Minibinder variants against an Actinomycetota sigma factor

The target is a sigma-70 family RNA polymerase sigma factor from Actinomycetota.

Target sequence: MTPFETVVAEHGATVLRVCRAVAGPDHADDAWSETFLAAMTAYPDLPPDANVQAWLVTIARRKAIDTHRARTRSRTHPTDRLPERPTREGRPGSWERDLWEALGDLPAKQQSAVIYHHIAGLPHTEVAALLGGTPAAARRAASDGIARLRRTYAEEAAR

Starting binder sequence: PPKLTDFEAERLVLIANMLFLIFEEITHKDLIEELLNYLDNVLEELQSRGAKPKFIEQMEKLIKEQKEHFS

The predicted pose of the binder on its target:
Amino acid sequence: MTPFETVVAEHGATVLRVCRAVAGPDHADDAWSETFLAAMTAYPDLPPDANVQAWLVTIARRKAIDTHRARTRSRTHPTDRLPERPTREGRPGSWERDLWEALGDLPAKQQSAVIYHHIAGLPHTEVAALLGGTPAAARRAASDGIARLRRTYAEEAAR
Amino acid sequence: PPKLTDFEAERLVLIANMLFLIFEEITHKDLIEELLNYLDNVLEELQSRGAKPKFIEQMEKLIKEQKEHFS
């Protein structure tokens, strides 16, 4: 079994990319640390032939989404809807926040496929191994996830 | 504004790529114009905050591809 320190050295950058992309720069380090803390606890029970990178990316996605949701909830307005202030359209922060909120609302398979393929950079063959199924099914889940995100943005613009 | 870290620059480019992928088939003119303006602002931020040339080049390529796509 590879020493856990070596696992961190080999996979830390990929895990950080997932954490940075989903949780944002302010929370990425926390999500990264939470990922490797959880991984370290579970690592002795990991089968010796497991795909460690895919396993870590799965944990990283969960931790980063949890961090993002906690941050979003702490900024939620009261239950009464308030008129939305004009956003500064074209500013990086507003589009990014809307993207990660929409990503977090995707059905789990579509969310996982989008994160694994488009954010973590895994080919559809590896995504299929993580999700169970064929590379074609993984490609469809990612495409469906993007289409659903697209509908979310189109619906907000129509309002 | 403070100089961008490589992490911050990489994230801006990743977000821009994700938005392009999402908006690839959008035909709503006002939304397309907002997206293109956002992408121009990302490039301006990368340039003004000293991002490494590789991030600027990636963003310039994306903007060119987006404008060709919607033209």

All structures and effects here come from computational prediction and scoring of the interface, not from measurement.

1. Carrying I to V at position 15 and L to I at position 19, the binder is predicted to attach about as firmly as the starting design, which remains the reference. In the binder's first helix, the smaller V15 keeps target E96 but loses L99 and W100. Position 19 stays on target W95 and trades Y153 for L99.

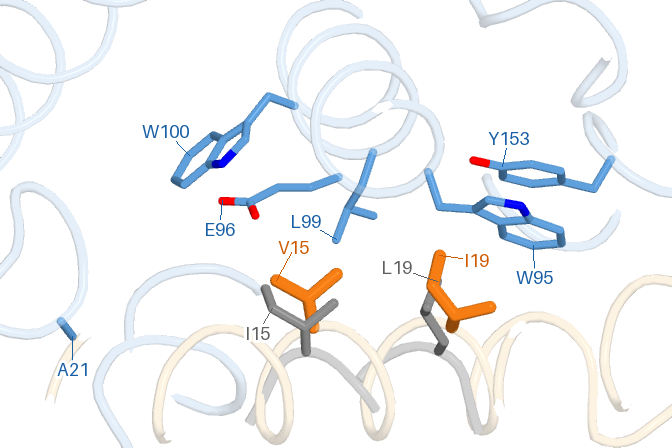
Replacements at positions 15 (I to V) and 19 (L to I) near target W95, E96 and L99, with old side chains gray, new ones orange and target residues blue. Here and below, any dashes link polar atoms that lie close in one sampled model; the text counts only contacts that most of the models share.

2. The variant with L to F at position 35 shows a large gain in predicted affinity. The leucine, in the second helix, only grazes target W95, whereas phenylalanine packs against it, probably because the broader ring reaches the indole better. This becomes the reference.

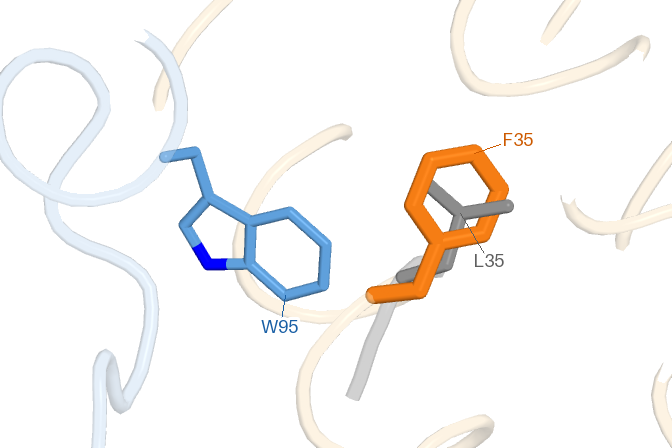
L to F at position 35, beside target W95.

3. Our model suggests that Y to W at position 38 with N to S at position 41 greatly hinders recognition. Binder Y38 rests on target P92 and W95, and binder N41 hydrogen bonds to the backbone of target G90. Neither replacement holds a lasting contact.

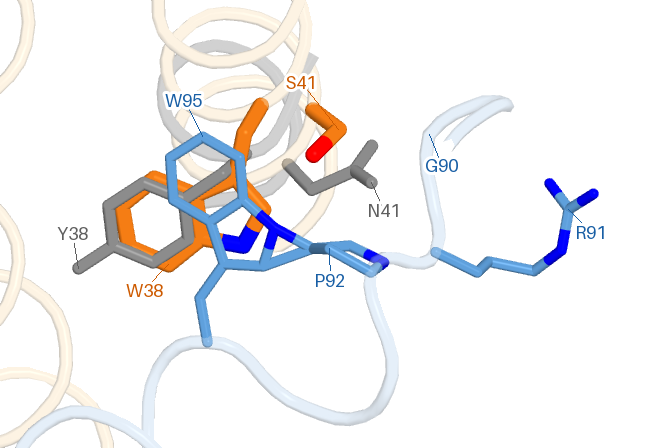
Positions 38 (Y to W) and 41 (N to S), with target G90, P92 and W95.

4. With I to M at position 22 and Y to F at position 38, the binder is expected to attach far less firmly. Binder I22 normally nestles among target I146, L149, R150 and Y153. The variant cannot be placed reliably, so contacts cannot say whether the flexible methionine or the missing hydroxyl matters more.

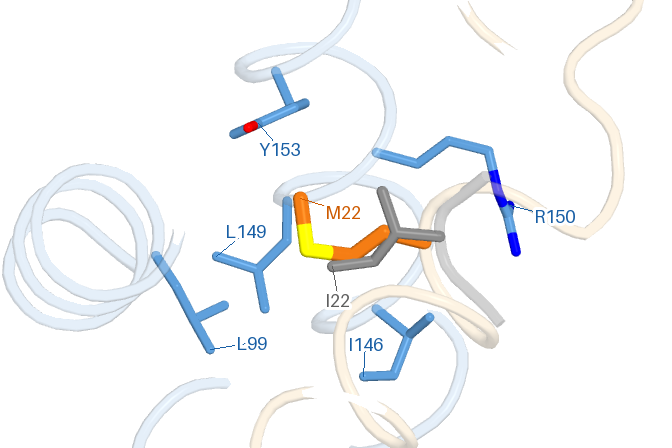
I to M at position 22, among target I146, L149, R150 and Y153.

5. Replacing L to K at position 21 and H to D at position 28 brings a large loss in computed affinity. Binder K21 keeps the backbone hydrogen bond to target R150 and adds H118, while binder D28 still meets target A157. The contacts do not explain the loss, though the new charges may be costly to bury.

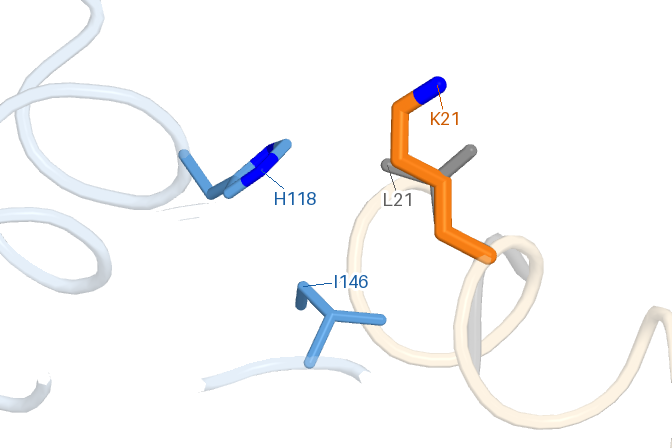
L to K at position 21, near target H118 and I146.

6. Modelling suggests that F to I at position 7 with L to I at position 31 strongly impairs recognition. Position 7 almost lets go of target R20, and position 31 keeps target A157 but loses Y153. Isoleucine's shape may fit either site poorly.

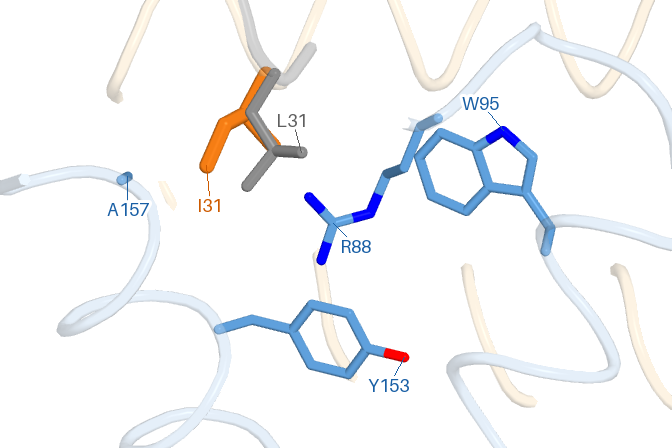
L to I at position 31, near target Y153 and A157.

7. Carrying N to I at position 37, the binder is predicted to hold with about equal firmness. Asparagine only brushes target E89 and G90, and isoleucine just G90, so this position seems peripheral. The reference is unchanged.

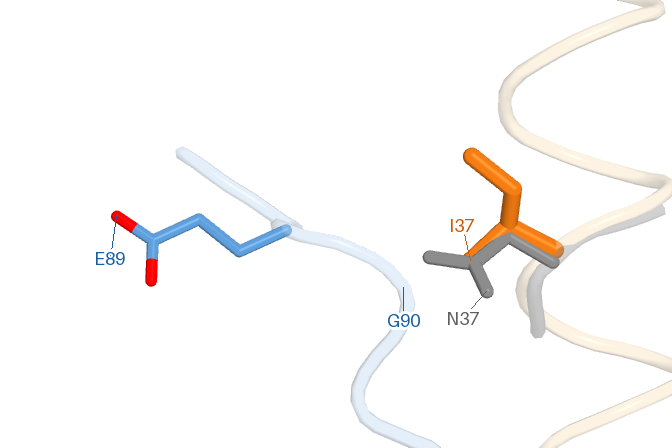
N to I at position 37, beside target E89 and G90.

8. The variant with E to D at position 25 and Q to E at position 47 gains predicted affinity. The shorter loop residue D25 keeps the salt bridge to target R150, and position 47 stays clear of the target. Elsewhere, binder F7 moves from target R20 to G12 and A13, and binder E10 pairs with target R17. The cause is unclear, and both replacements enter the reference.

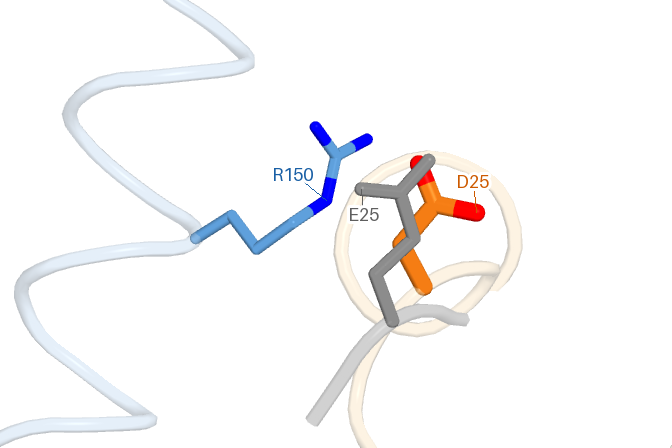
E to D at position 25, beside target R150.

9. Our model suggests that R to K at position 11 with L to P at position 14 severely hinders recognition. Binder R11 forms a salt bridge with target E96, and both original residues lean on target R17. No dependable arrangement emerges for the variant. Proline plausibly disrupts the first helix, though lysine may contribute.

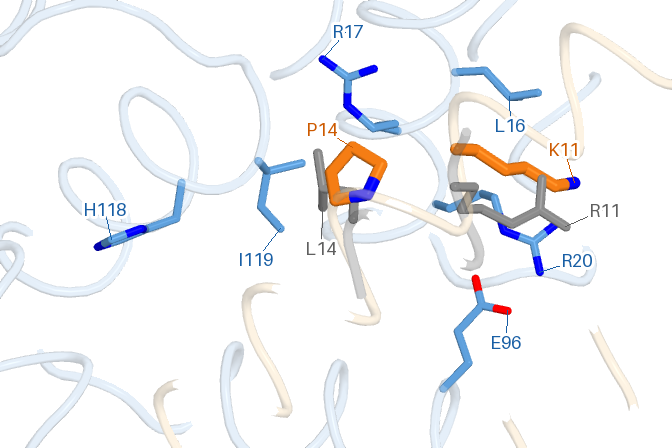
Positions 11 (R to K) and 14 (L to P), with target R17, R20 and E96.

10. With I to V at position 15 and E to A at position 34, the binder is expected to attach much less firmly. Position 15 retains target E96 and W100, and position 34 retains target W95 while adding T87, so contacts offer no explanation. Valine's tolerance in variant 1 hints at the lost glutamate, without isolating it.

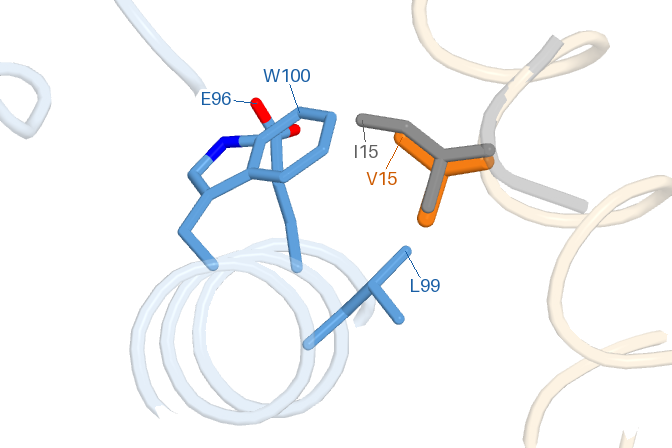
I to V at position 15, near target E96, L99 and W100.

11. The variant with L to F at position 14 and I to V at position 22 shows essentially no change in computed affinity. Binder F14 adds target I119 to R17, while the smaller V22 gives up target I146. These effects may cancel, and the reference stands.

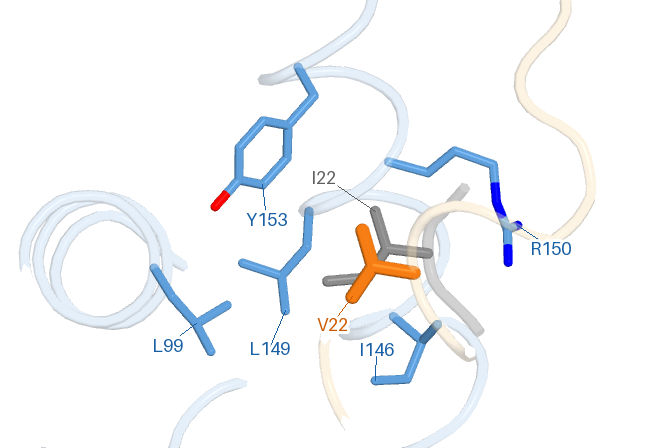
I to V at position 22, among target I146, L149, R150 and Y153.

12. Modelling indicates that N to Y at position 41 greatly hinders recognition. Tyrosine lies against target R91 and P92 but forfeits the hydrogen bond to the G90 backbone. Serine also loses it in variant 3, suggesting that asparagine has the length and polarity this loop needs.

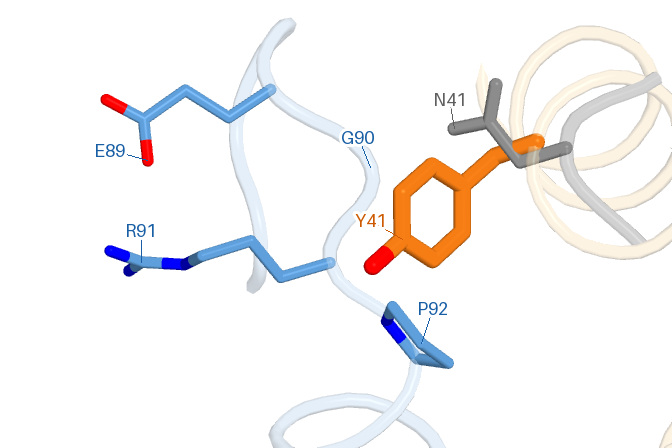
N to Y at position 41, beside target G90, R91 and P92.

13. Carrying L to M at position 31, the binder is predicted to attach less firmly. Both side chains touch target Y153 and A157, so local contacts do not account for it. Farther away, binder F7 returns to target R20 and binder E10 loses its salt bridge to target R17, perhaps reflecting a poorer overall fit.

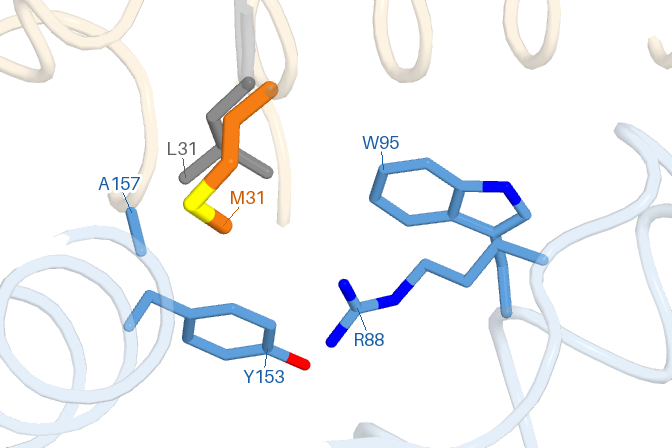
L to M at position 31, near target Y153 and A157.

14. The variant with L to F at position 14 and L to Y at position 19 gains computed affinity. Binder F14 again reaches target I119. Binder Y19 preserves leucine's packing against target W95, L99 and Y153, adding hydrogen bonds to Y153 and the backbone of W95 and L99. These bonds plausibly help, although tyrosine is not tested alone. Both replacements join the reference.

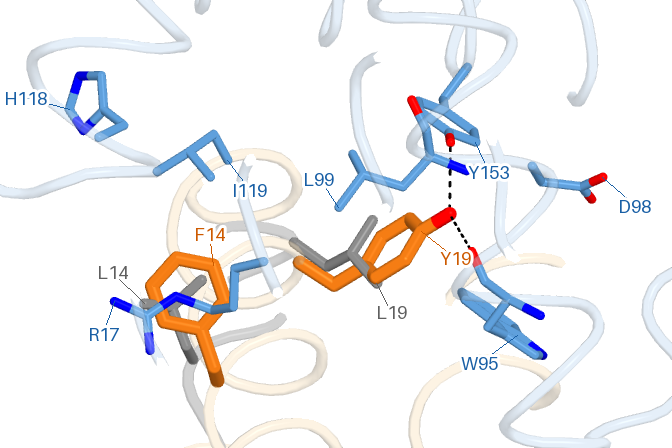
Positions 19 (L to Y) and 14 (L to F), with target R17, W95, L99, I119 and Y153.

15. Our model suggests that I to V at both positions 15 and 22 hardly affects recognition. Binder V15 loses target L99 and W100, while binder V22 keeps target L149, R150 and Y153. Smaller branched side chains appear tolerable here, but the reference keeps its isoleucines.

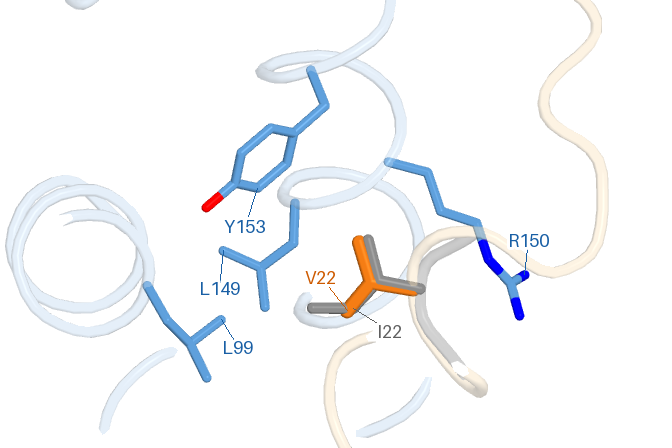
I to V at position 22, near target L149, R150 and Y153.

16. With E to I at position 45, the binder is expected to attach about as firmly. Isoleucine packs against target P92, which glutamate only skims. The extra contact may add little because binder L12, Y38 and V42 already cover that proline. It is not carried forward.

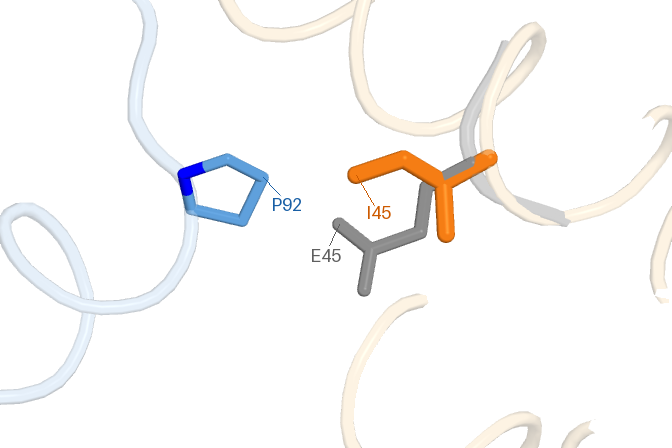
E to I at position 45, beside target P92.

17. The variant with F to M at position 7 and Y to R at position 19 suffers a large loss in predicted affinity. Of target G12, A13, L16 and W32, position 7 keeps only L16. Binder R19 retains just target W95 and none of tyrosine's hydrogen bonds, and its charge probably suits this largely nonpolar patch poorly.

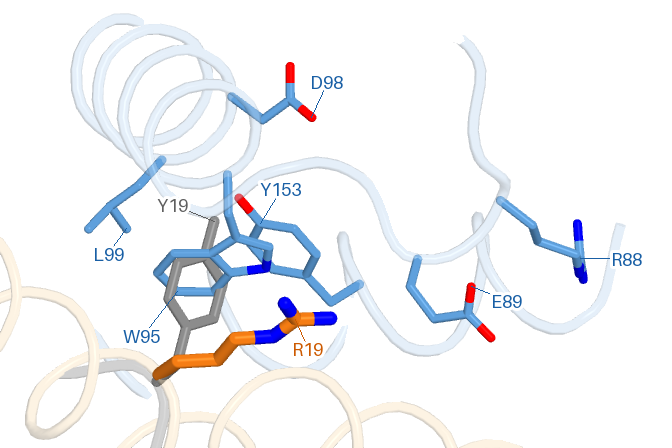
Y to R at position 19, near target W95, L99 and Y153.

18. Modelling suggests that R to D at position 11 with M to T at position 18 sharply hinders recognition, leaving the binder's placement uncertain. Aspartate may repel target E96, the arginine's salt bridge partner. Threonine is probably too short to fill methionine's place against target L99, H118 and I119.

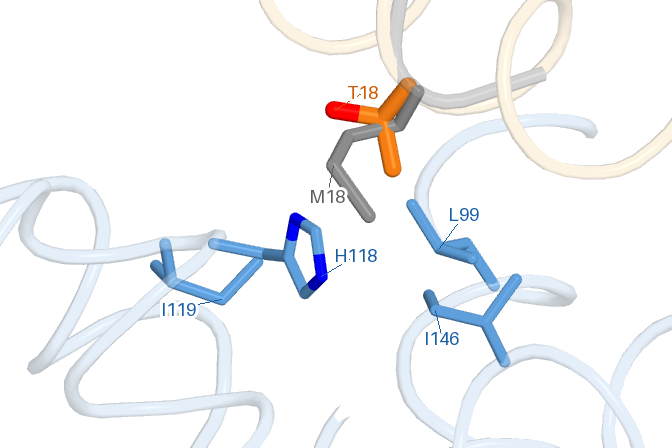
M to T at position 18, laid onto the earlier design's pose, with target L99, H118 and I119.

19. Carrying F to R at position 14 and M to F at position 18, the binder is predicted to attach less firmly. Position 14 leaves target R17 for H118 through G121, and binder F18 newly reaches target V114, I146 and L149. However, the binder shifts, its F7 losing target G12 and A13 and its E10 losing target R17, which may outweigh the added contacts.

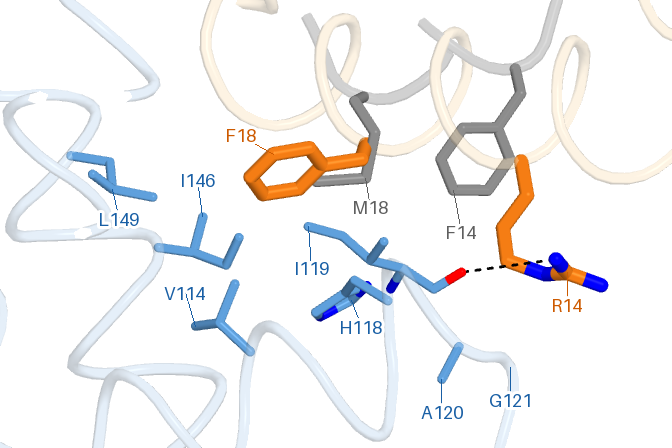
Positions 18 (M to F) and 14 (F to R), with target V114, H118, I119 and I146.

The best design overall is variant 14, with a confidently modelled interface and far stronger predicted binding than the start. It carries L to F at positions 14 and 35, L to Y at position 19, E to D at position 25 and Q to E at position 47.

Final binder sequence: PPKLTDFEAERLVFIANMYFLIFEDITHKDLIEEFLNYLDNVLEELESRGAKPKFIEQMEKLIKEQKEHFS

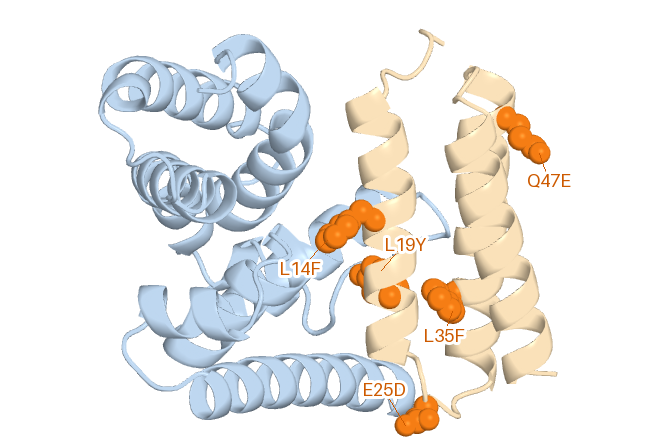
The final complex, with the target pale blue, the binder pale orange and side chains that differ from the start as orange spheres.

The predictions favor a binder that surrounds target W95 with aromatic side chains at positions 19, 23, 35 and 38. The clearest evidence is for binder F35, while Y19 combines packing with hydrogen bonds. Along the first helix, the preferred design has rings at positions 7 and 14, methionine at 18, and branched nonpolar residues at 15, 21 and 22, covering target residues such as L16, L99, I119, I146 and Y153. In the second helix, leucine suits position 31.

Around this core, the predictions favor asparagine at position 41 for the backbone of target G90. They also retain complementary charges: binder E10 with target R17, binder R11 with target E96, binder E34 with target R88, and an acidic binder loop beside target R150.

Isoleucine at position 37 or 45 offers no predicted benefit, and methionine at 31 and tyrosine at 41 are disfavored. Paired replacements also argue, less specifically, against proline in the first helix, charges at 19 or 21, and giving up the binder's F7, R11, M18, E34 or Y38.